Nanobody substitutions against a DUF1830 domain-containing protein

The target is a DUF1830 domain-containing protein from Pleurocapsales: MPLNEQVVIDQTVNNMLCYYVNSTSKTQLIQVTDDLKVYWKKIVFPQQRILFEAVPEFKLEIQNNQPENIRVTKTILCQKLKVN

The starting nanobody, numbered sequentially rather than by an antibody scheme, is: QVQLVESGGGSVQAGGSLRLSCAASGVLGGLDAIGWFRQAPGKQREFVAAIDLDDGGTYYADSVKGRFTITRDNAKNTMYLQMDSLKPEDTAVYYCNAVDVNPEDDDYFYWGQGTQVTVSS

Folding the sequences together gives this model.
């Protein structure tokens, strides 16, 4: 969940700080999920950097935002995005 | 429902300037981003510039950085694309775009009808 996200995660969950950068030339629709529900979504523009909180087992799903065709192109375990 | 109407396109010689406008109307609450894409003949539509409405940050395609400037007038629900130092490669139909990442009906993107920009040598 981005640090400026309005949805508050339960403080008893062991959140970690994660970092993601869209290093492509295309806009991306990203979402954080545990395969049961989507916790949040964000449009991330080329070279935009975001910081967000996530549980290590959550996944970041990335969809390249082509006007004609949106599909998941990459899934990253949030543990791999941990800052330090 | 969001309606987007572009204006300001036209023909200009290389090195010239144009300013595009996009007027937005309808249900504008909940939008996450606004911006511009363009499509040259025979090519896919490509990203040009955007404003992230959560933090107000502006973002540009590498090919237009330093030449194009996106701005917004919140009071008029209008955004602008100032295009300076235009090149023949900038010739395209330019589309205004708005994004809602949590849409009620799975319509994440709203598009205008497009405005032609033609840059001649």
């Amino acid at each position: 969940m981005p640090l400026n996200e309005q949805v508050v995660i339960d403080q008893t969950v062991n959140n970690m700080l994660c970092y993601y950068v869209n290093s492509t030339s295309k806009t991306q629709l990203i979402q954080v999920t545990d395969d049961l529900k989507v916790y949040w979504k964000k449009i991330v523009f080329p070279q935009q950097r975001i910081l967000f909180e996530a549980v290590p087992e959550f996944k970041l799903e990335i969809q390249n935002n082509q006007p004609e065709n949106i599909r998941v192109t990459k899934t990253i375990l949030c543990q791999k995005l941990k800052v330090n | 429902q969001v309606q987007l109407v572009e204006s300001g396109g036209g023909s200009v010689q290389a090195g010239g300037s144009l300013r595009l406008s996009c007027a937005a109307s309808g249900v504008l609450g909940g939008l996450d981003a606004i911006g511009w894409f363009r499509q040259a003949p025979g090519k896919q539509r490509e990203f040009v510039a955007a404003i992230d409405l959560d933090d107000g940050g502006t973002y540009y395609a590498d090919s237009v950085k330093g030449r194009f400037t996106i701005t917004r007038d919140n009071a008029k629900n209008t955004m602008y694309l100032q295009m300076d130092s235009l090149k023949p490669e900038d010739t395209a139909v330019y589309y205004c775009n708005a994004v809602d990442v949590n849409p009620e009906d799975d319509d994440y993107f709203y598009w205008g009808q497009g405005t032609q920009v033609t840059v001649s040598s």

All structures and binding outcomes here are computer predictions, not measurements.

1. Problem: How does Y59I, in CDR2, compare with the starting design? Solution: It is predicted to weaken binding greatly. The binder's Tyr59 lies against the target's Phe45 and Gln48 and hydrogen bonds to Gln48. Isoleucine has neither the flat ring nor the hydroxyl, and the mutant has no reliably modelled position on the target. The starting design remains the current lead.

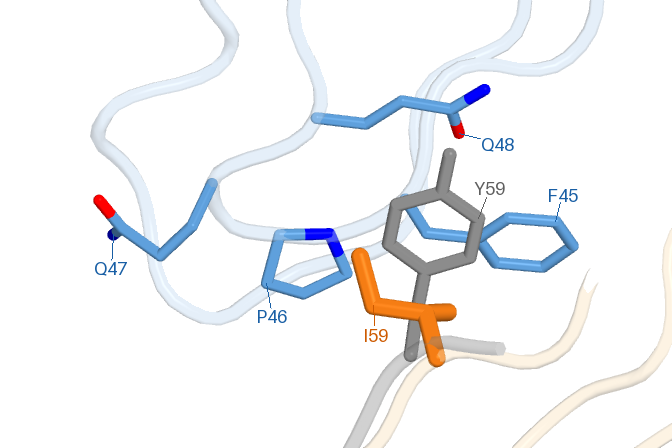
Y59I near the target's Phe45 and Gln48, with the old side chain gray, the new one orange and target residues blue. Throughout, dashed lines are the polar contacts of just the one model drawn; the description keeps to bonds found in a majority of the models.

2. Problem: What happens when D55S and Y59L in CDR2 are combined with F109M in CDR3? Solution: The mutant is expected to be a much weaker binder. In the lead, Asp55 only grazes the target's Gln48, Tyr59 rests on Phe45 and Gln48, and Phe109 meets the target's Asn65 and Ile70. Two aromatic rings go at once and no dependable complex emerges, but the blame cannot be assigned to one substitution.

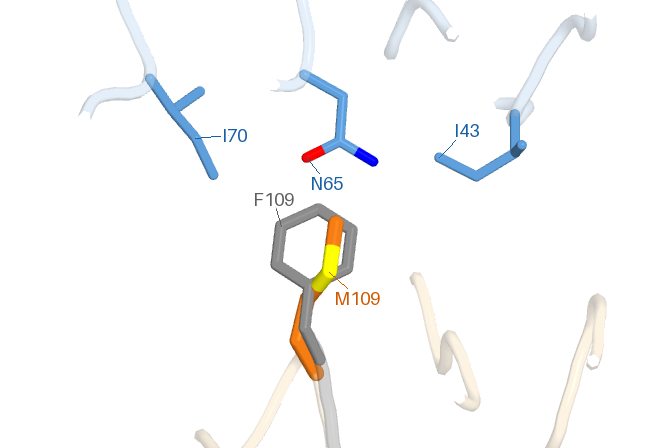
F109M, overlaid on the earlier design's pose, with the target's Ile43, Asn65 and Ile70.

3. Problem: D52E lengthens an acidic side chain in CDR2 by one carbon. What follows? Solution: This is predicted to destabilize the complex severely. The binder's Asp52 forms a salt bridge with the target's Lys42 and a hydrogen bond to Gln48. Glutamate keeps the charge, yet its binding arrangement is uncertain, which suggests that the carboxylate must sit at aspartate's shorter reach.

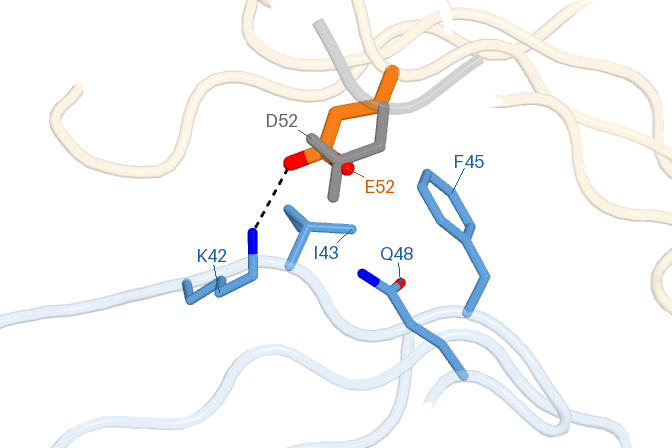
D52E beside the target's Lys42, Ile43, Phe45 and Gln48.

4. Problem: How does N102S, a smaller polar residue in CDR3, fare? Solution: It is predicted to strengthen binding. Asn102 hardly reaches the target's Lys41, whereas Ser102 makes a backbone hydrogen bond to it. The smaller side chain may let the loop settle closer, apparently outweighing the loss of the hydrogen bond from the binder's Tyr59 to the target's Gln48. This mutant becomes the current lead.

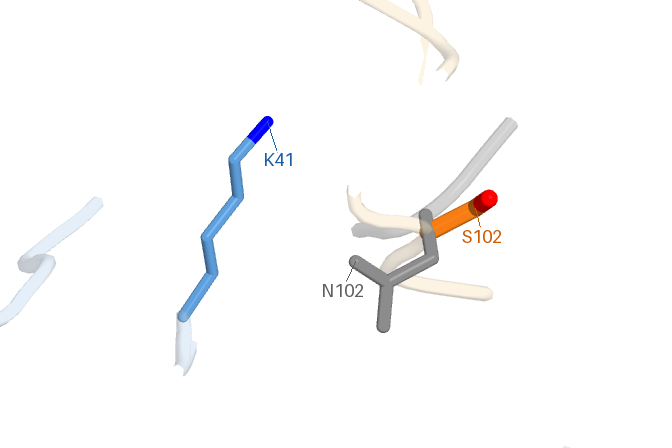
N102S next to the target's Lys41.

5. Problem: What is the effect of D54Q in CDR2 together with Y108W and F109N in CDR3? Solution: The mutant comes out far behind in the prediction. The lead's Asp54 pairs with the target's Lys42, Tyr108 contacts Leu29 and hydrogen bonds to Lys41, and Phe109 lies against Ile43 and Asn65. The mutant removes a charge, enlarges one ring and drops another. It cannot be placed with confidence, and the separate effects are unknown.

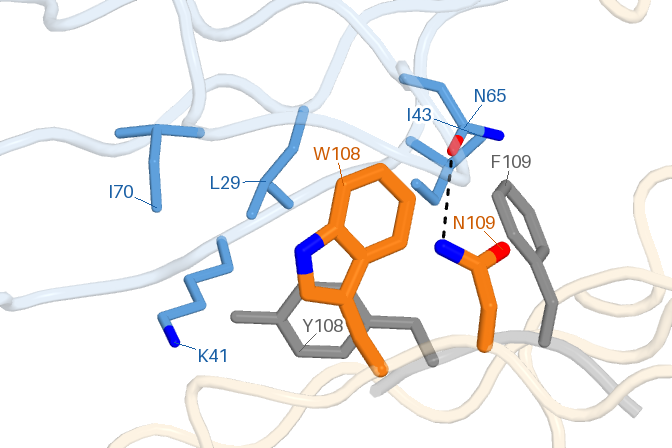
Y108W and F109N with the target's Leu29, Lys41, Ile43 and Asn65.

6. Problem: Y59W puts a larger aromatic ring in CDR2. How does it compare with the current lead? Solution: It is predicted to bind more weakly. Trp59 still rests on the target's Phe45 and Gln48, as Tyr59 does, so the contacts do not explain the decline. An aromatic face seems to preserve the arrangement, though the bulkier indole may fit less well.

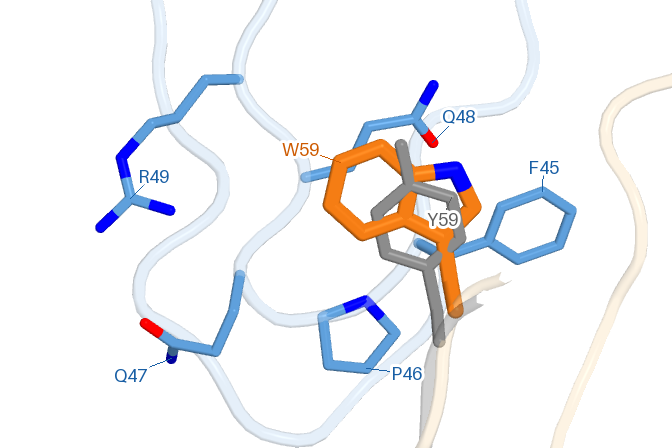
Y59W beside the target's Phe45, Pro46 and Gln48.

7. Problem: What does P103N do in CDR3? Solution: It is predicted to destabilize the complex. Pro103 only brushes the target's Lys41, and Asn103 makes no lasting contact. Elsewhere, the binder's framework Phe47 loses touch with the target's Thr27. Proline restricts the backbone, so its value here may lie in shaping the loop.

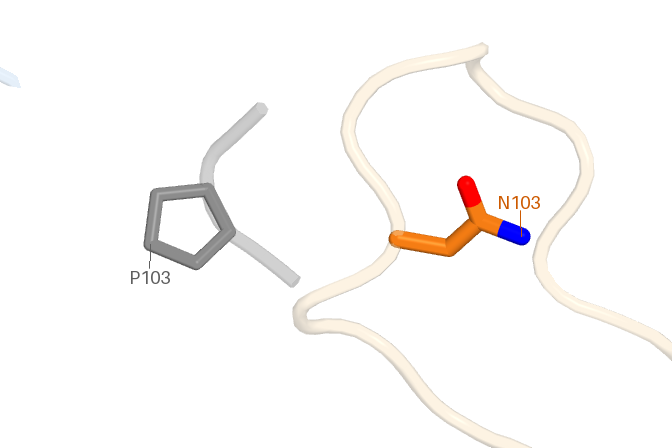
P103N, with the old binder overlaid on the new pose and no target residue near enough to be drawn.

8. Problem: F109T trades a CDR3 ring for a small polar side chain. What is the result? Solution: Predicted binding is essentially unchanged. Phe109 lies against the target's Ile43 and Asn65, while Thr109 merely skims Asn65. The ring's packing therefore seems to contribute little in this design. The current lead keeps Phe109.

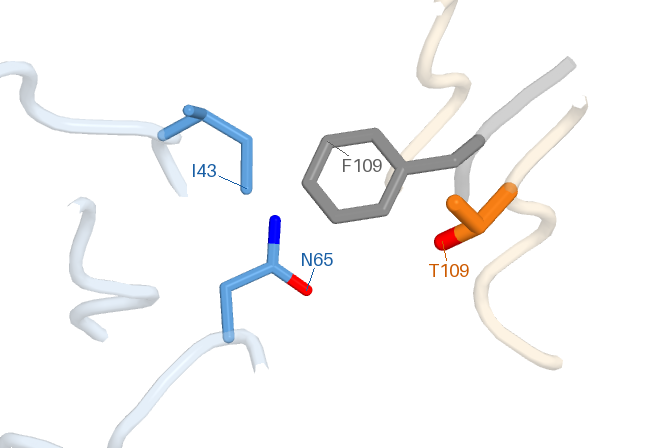
F109T with the target's Ile43 and Asn65.

9. Problem: How does Y59I fare now that the current lead carries Ser102? Solution: It is again expected to be a much weaker binder, and no convincing complex is modelled. In this lead, Tyr59 packs against the target's Phe45 and Gln48 without the hydrogen bond. That points to the ring, more than the hydroxyl, as the feature isoleucine fails to replace.

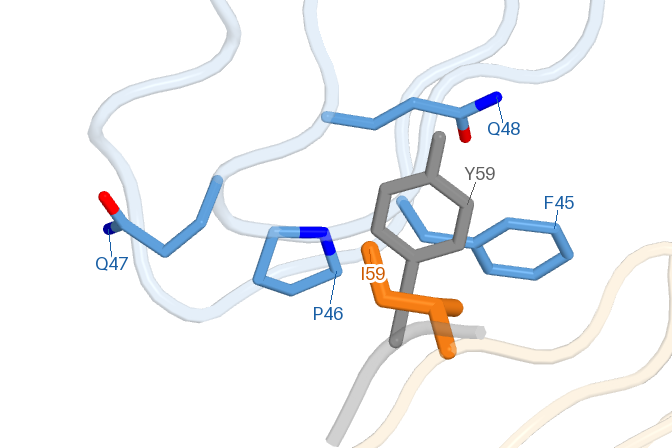
Y59I with the target's Phe45, Pro46, Gln47 and Gln48.

10. Problem: What happens when D52T places a short, neutral residue in CDR2? Solution: The mutant comes out behind in the prediction. Thr52 touches the target's Phe45 but loses aspartate's salt bridge to Lys42 and hydrogen bond to Gln48. The binder's Phe47 also leaves the target's Thr27. Threonine does less harm than glutamate did in an earlier lead, suggesting that both length and charge matter.

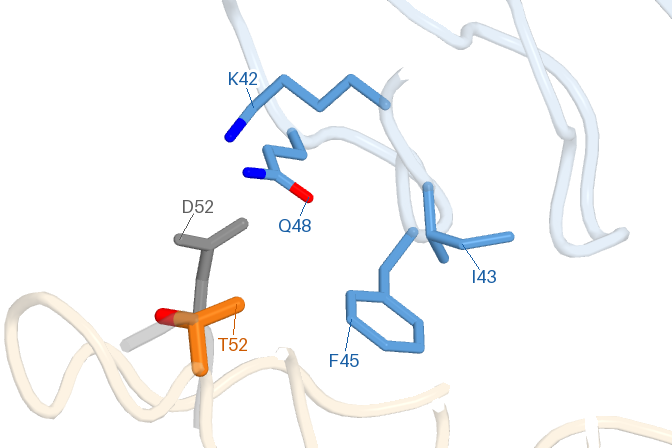
D52T near the target's Lys42, Phe45 and Gln48.

11. Problem: Y59E adds a negative charge to CDR2. How does predicted binding respond? Solution: It weakens sharply. The tyrosine ring that covers the target's Phe45 and Gln48 is gone, and the mutant's placement becomes unreliable. A carboxylate is costly to remove from water and is probably a poor partner for a phenyl ring.

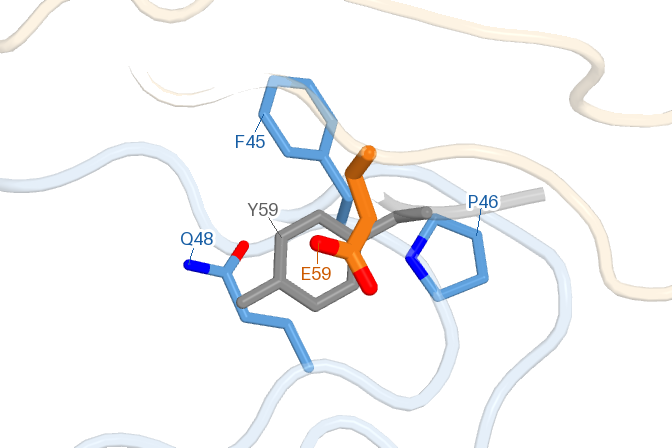
Y59E beside the target's Phe45, Pro46 and Gln48.

12. Problem: What about a positive charge at the same position, Y59K? Solution: This mutant is predicted to bind far more weakly, with no well-defined position on the target. Lysine can pair with aromatic rings, but its flexible chain apparently cannot match tyrosine against the target's Phe45 and Gln48. Since both charges fare badly, the missing ring is the likelier cause.

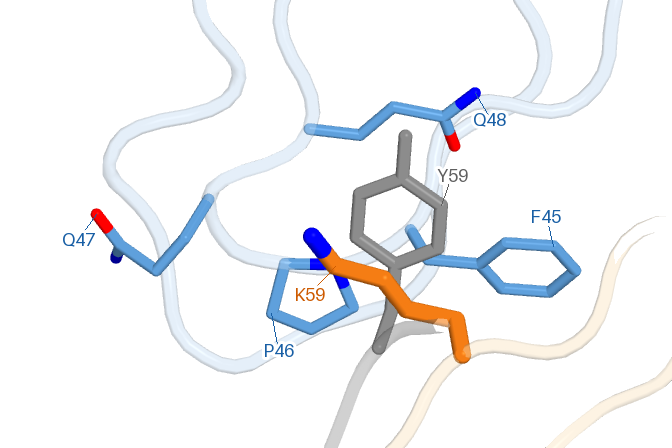
Y59K near the target's Phe45, Gln47 and Gln48.

13. Problem: Y59S keeps a hydroxyl on a much smaller side chain. What is the outcome? Solution: It is predicted to destabilize the complex heavily, leaving no trustworthy arrangement. Serine is probably too short to cover the target's Phe45 and Gln48 as Tyr59 does, so a hydroxyl alone seems insufficient.

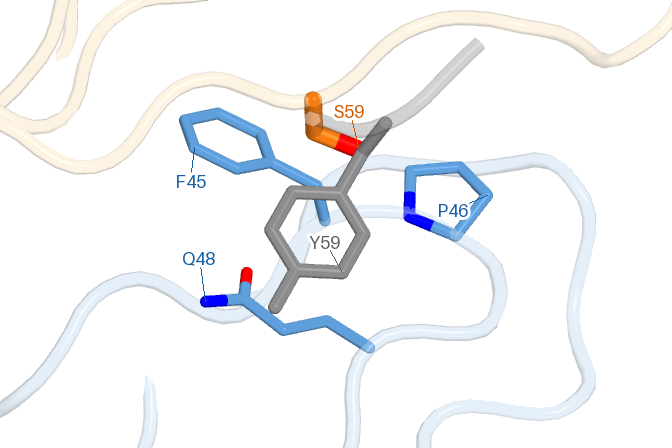
Y59S with the target's Phe45, Pro46 and Gln48.

14. Problem: How does A33N, which adds an amide in CDR1, compare with the current lead? Solution: It is predicted to bind more tightly. Asn33 rests on the target's Phe45, as Ala33 does, and the new contacts appear nearby. The binder's Asp32 gains a salt bridge to the target's Lys42 and contact with Ile43, while Asp54 now also packs against Lys42. Asparagine may therefore work by repositioning its neighbors. The current lead now carries N102S and A33N.

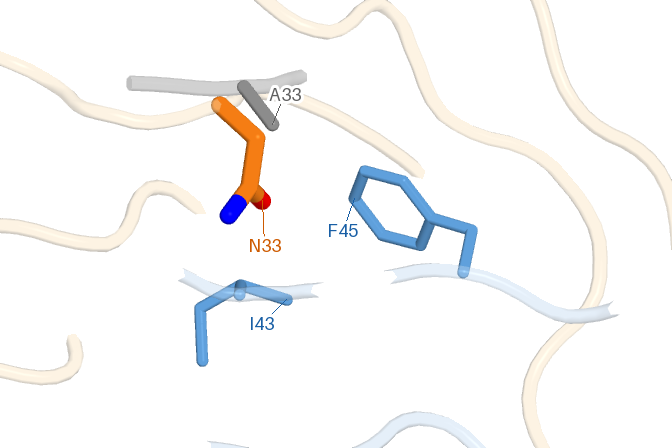
A33N beside the target's Ile43 and Phe45.

15. Problem: What results from N33D in CDR1 with P103F and D107G in CDR3? Solution: The combination is predicted to weaken binding greatly. In the current lead, Asn33 meets the target's Phe45, Pro103 now lies along Val38, Tyr39 and Trp40, and Asp107 forms a salt bridge with Lys41. The mutant has no credible modelled fit. A charge beside Phe45, a looser loop or the missing salt bridge could each contribute.

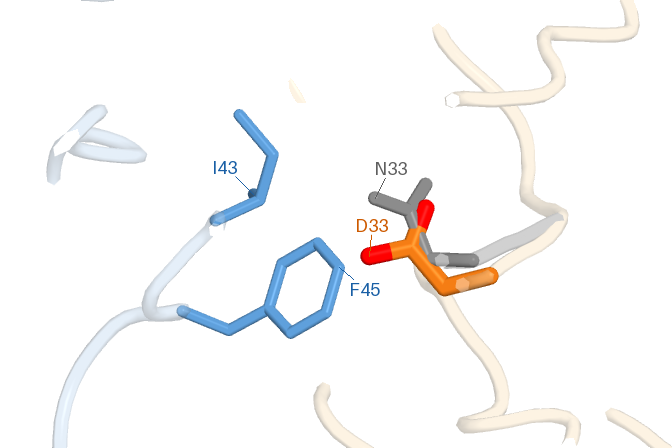
N33D, overlaid on the earlier design's pose, with the target's Ile43 and Phe45.

16. Problem: How does the binder fare with D52S in CDR2 plus V101T and D107G in CDR3? Solution: It falls far behind in the prediction and cannot be positioned reliably. The substitutions remove the carboxylates that pair Asp52 with the target's Lys42 and Asp107 with Lys41. They also add a hydroxyl where Val101 packs against Leu29, Lys41 and Ile43. All are plausible costs, but this mutant does not separate them.

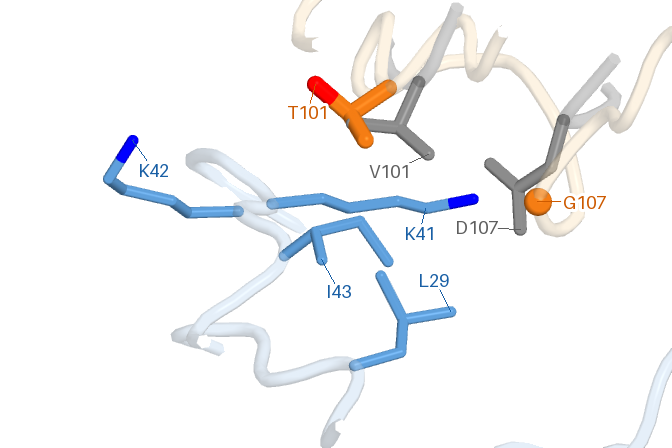
V101T and D107G with the target's Leu29, Lys41, Lys42 and Ile43.

17. Problem: What do N33Y, Y59S and P103I, one in each CDR, do together? Solution: The mutant is expected to be a far weaker binder, with an uncertain placement. Asn33 and Tyr59 both border the target's Phe45, and Pro103 adjoins Val38 through Trp40. Y59S was very damaging alone in an earlier lead and may suffice here, so little can be inferred about Tyr33 or Ile103.

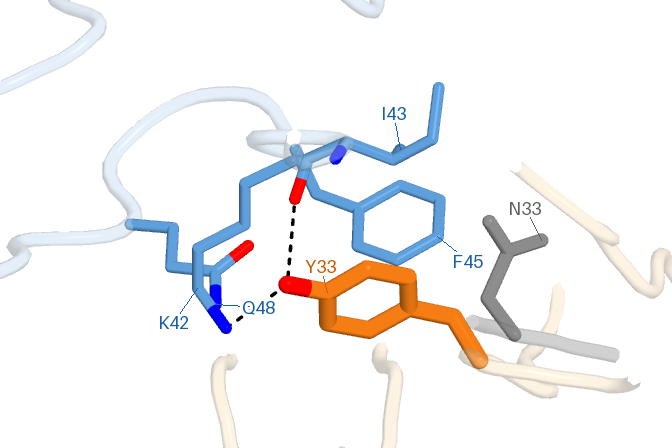
N33Y near the target's Lys42, Ile43, Phe45 and Gln48.

18. Problem: What is the effect of D54N and Y59L in CDR2 with F109Y in CDR3? Solution: They are predicted to destabilize the complex markedly, and no firm arrangement is found. The lead's Asp54 pairs with the target's Lys42, Tyr59 covers Phe45 and Gln48, and Phe109 touches Asn65. The earlier substitutions at position 59 make Y59L the main suspect, although it is not tested alone.

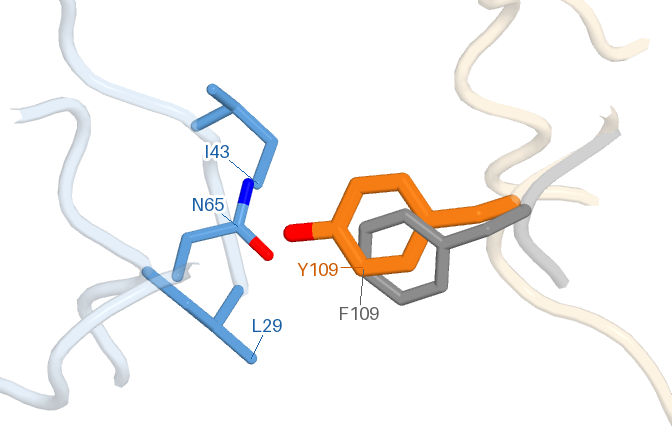
F109Y, overlaid on the earlier design's pose, with the target's Leu29, Ile43 and Asn65.

19. Problem: How does D54G in CDR2 fare alongside V101L and F109Y in CDR3? Solution: The mutant is predicted to bind more tightly. Gly54 gives up the salt bridge to the target's Lys42 but makes a backbone hydrogen bond to Asn4. Leu101 keeps valine's contacts with the target's Leu29 and Lys41 and exchanges Ile43 for Lys42. Tyr109 still packs against Asn65 and adds a hydrogen bond to it, while the binder's Arg45 loses contact with the target's Pro67. No single substitution can be credited, but the three together become the current lead.

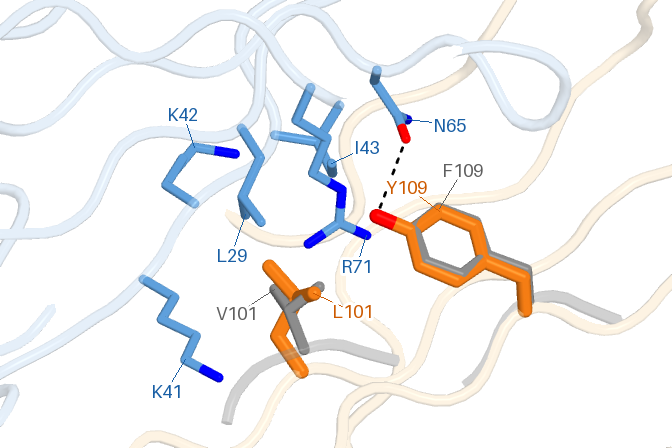
V101L and F109Y with the target's Leu29, Lys41, Lys42, Ile43 and Asn65.

The best design overall carries A33N, D54G, V101L, N102S and F109Y. It is expected to be a much stronger binder than the start, although its modelled interface is only moderately certain.

Its sequence is: QVQLVESGGGSVQAGGSLRLSCAASGVLGGLDNIGWFRQAPGKQREFVAAIDLGDGGTYYADSVKGRFTITRDNAKNTMYLQMDSLKPEDTAVYYCNAVDLSPEDDDYYYWGQGTQVTVSS

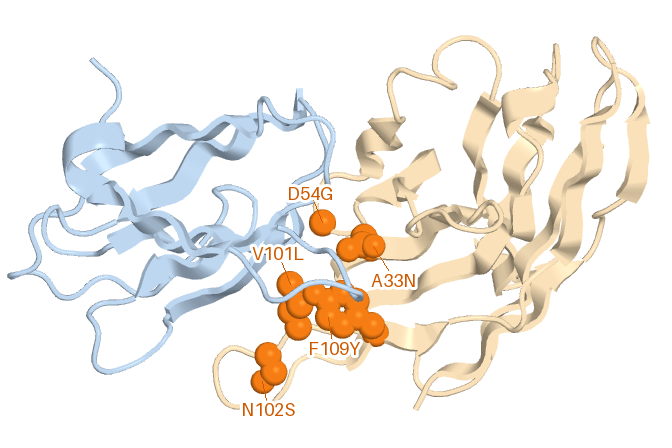
The final complex, with the target pale blue, the binder pale orange and the side chains that differ from the start as orange spheres.

The predictions favor a binder that surrounds the target's Phe45, here with Asn33, Phe47, Ala50 and Tyr59. Position 59 prefers tyrosine: tryptophan is a poorer aromatic choice, and every nonaromatic replacement tried is predicted to bind much more weakly. Asparagine is favored over alanine at 33.

The target's Lys42 and Lys41 are met by the binder's Asp32, Asp52 and Asp107. Only Asp52 is tested alone, and it appears to need both its charge and its short reach. An acid at 54 is dispensable, at least alongside Leu101 and Tyr109.

In CDR3, the favored design has nonpolar Val99 and Leu101 against the target's Leu29 and Lys41 through Ile43, a small serine at 102 that allows a backbone hydrogen bond, and proline at 103. Position 109 is more tolerant, with tyrosine offering a hydrogen bond to the target's Asn65. Above all, the predictions favor keeping the ring at 59 and avoiding a longer or uncharged side chain at 52.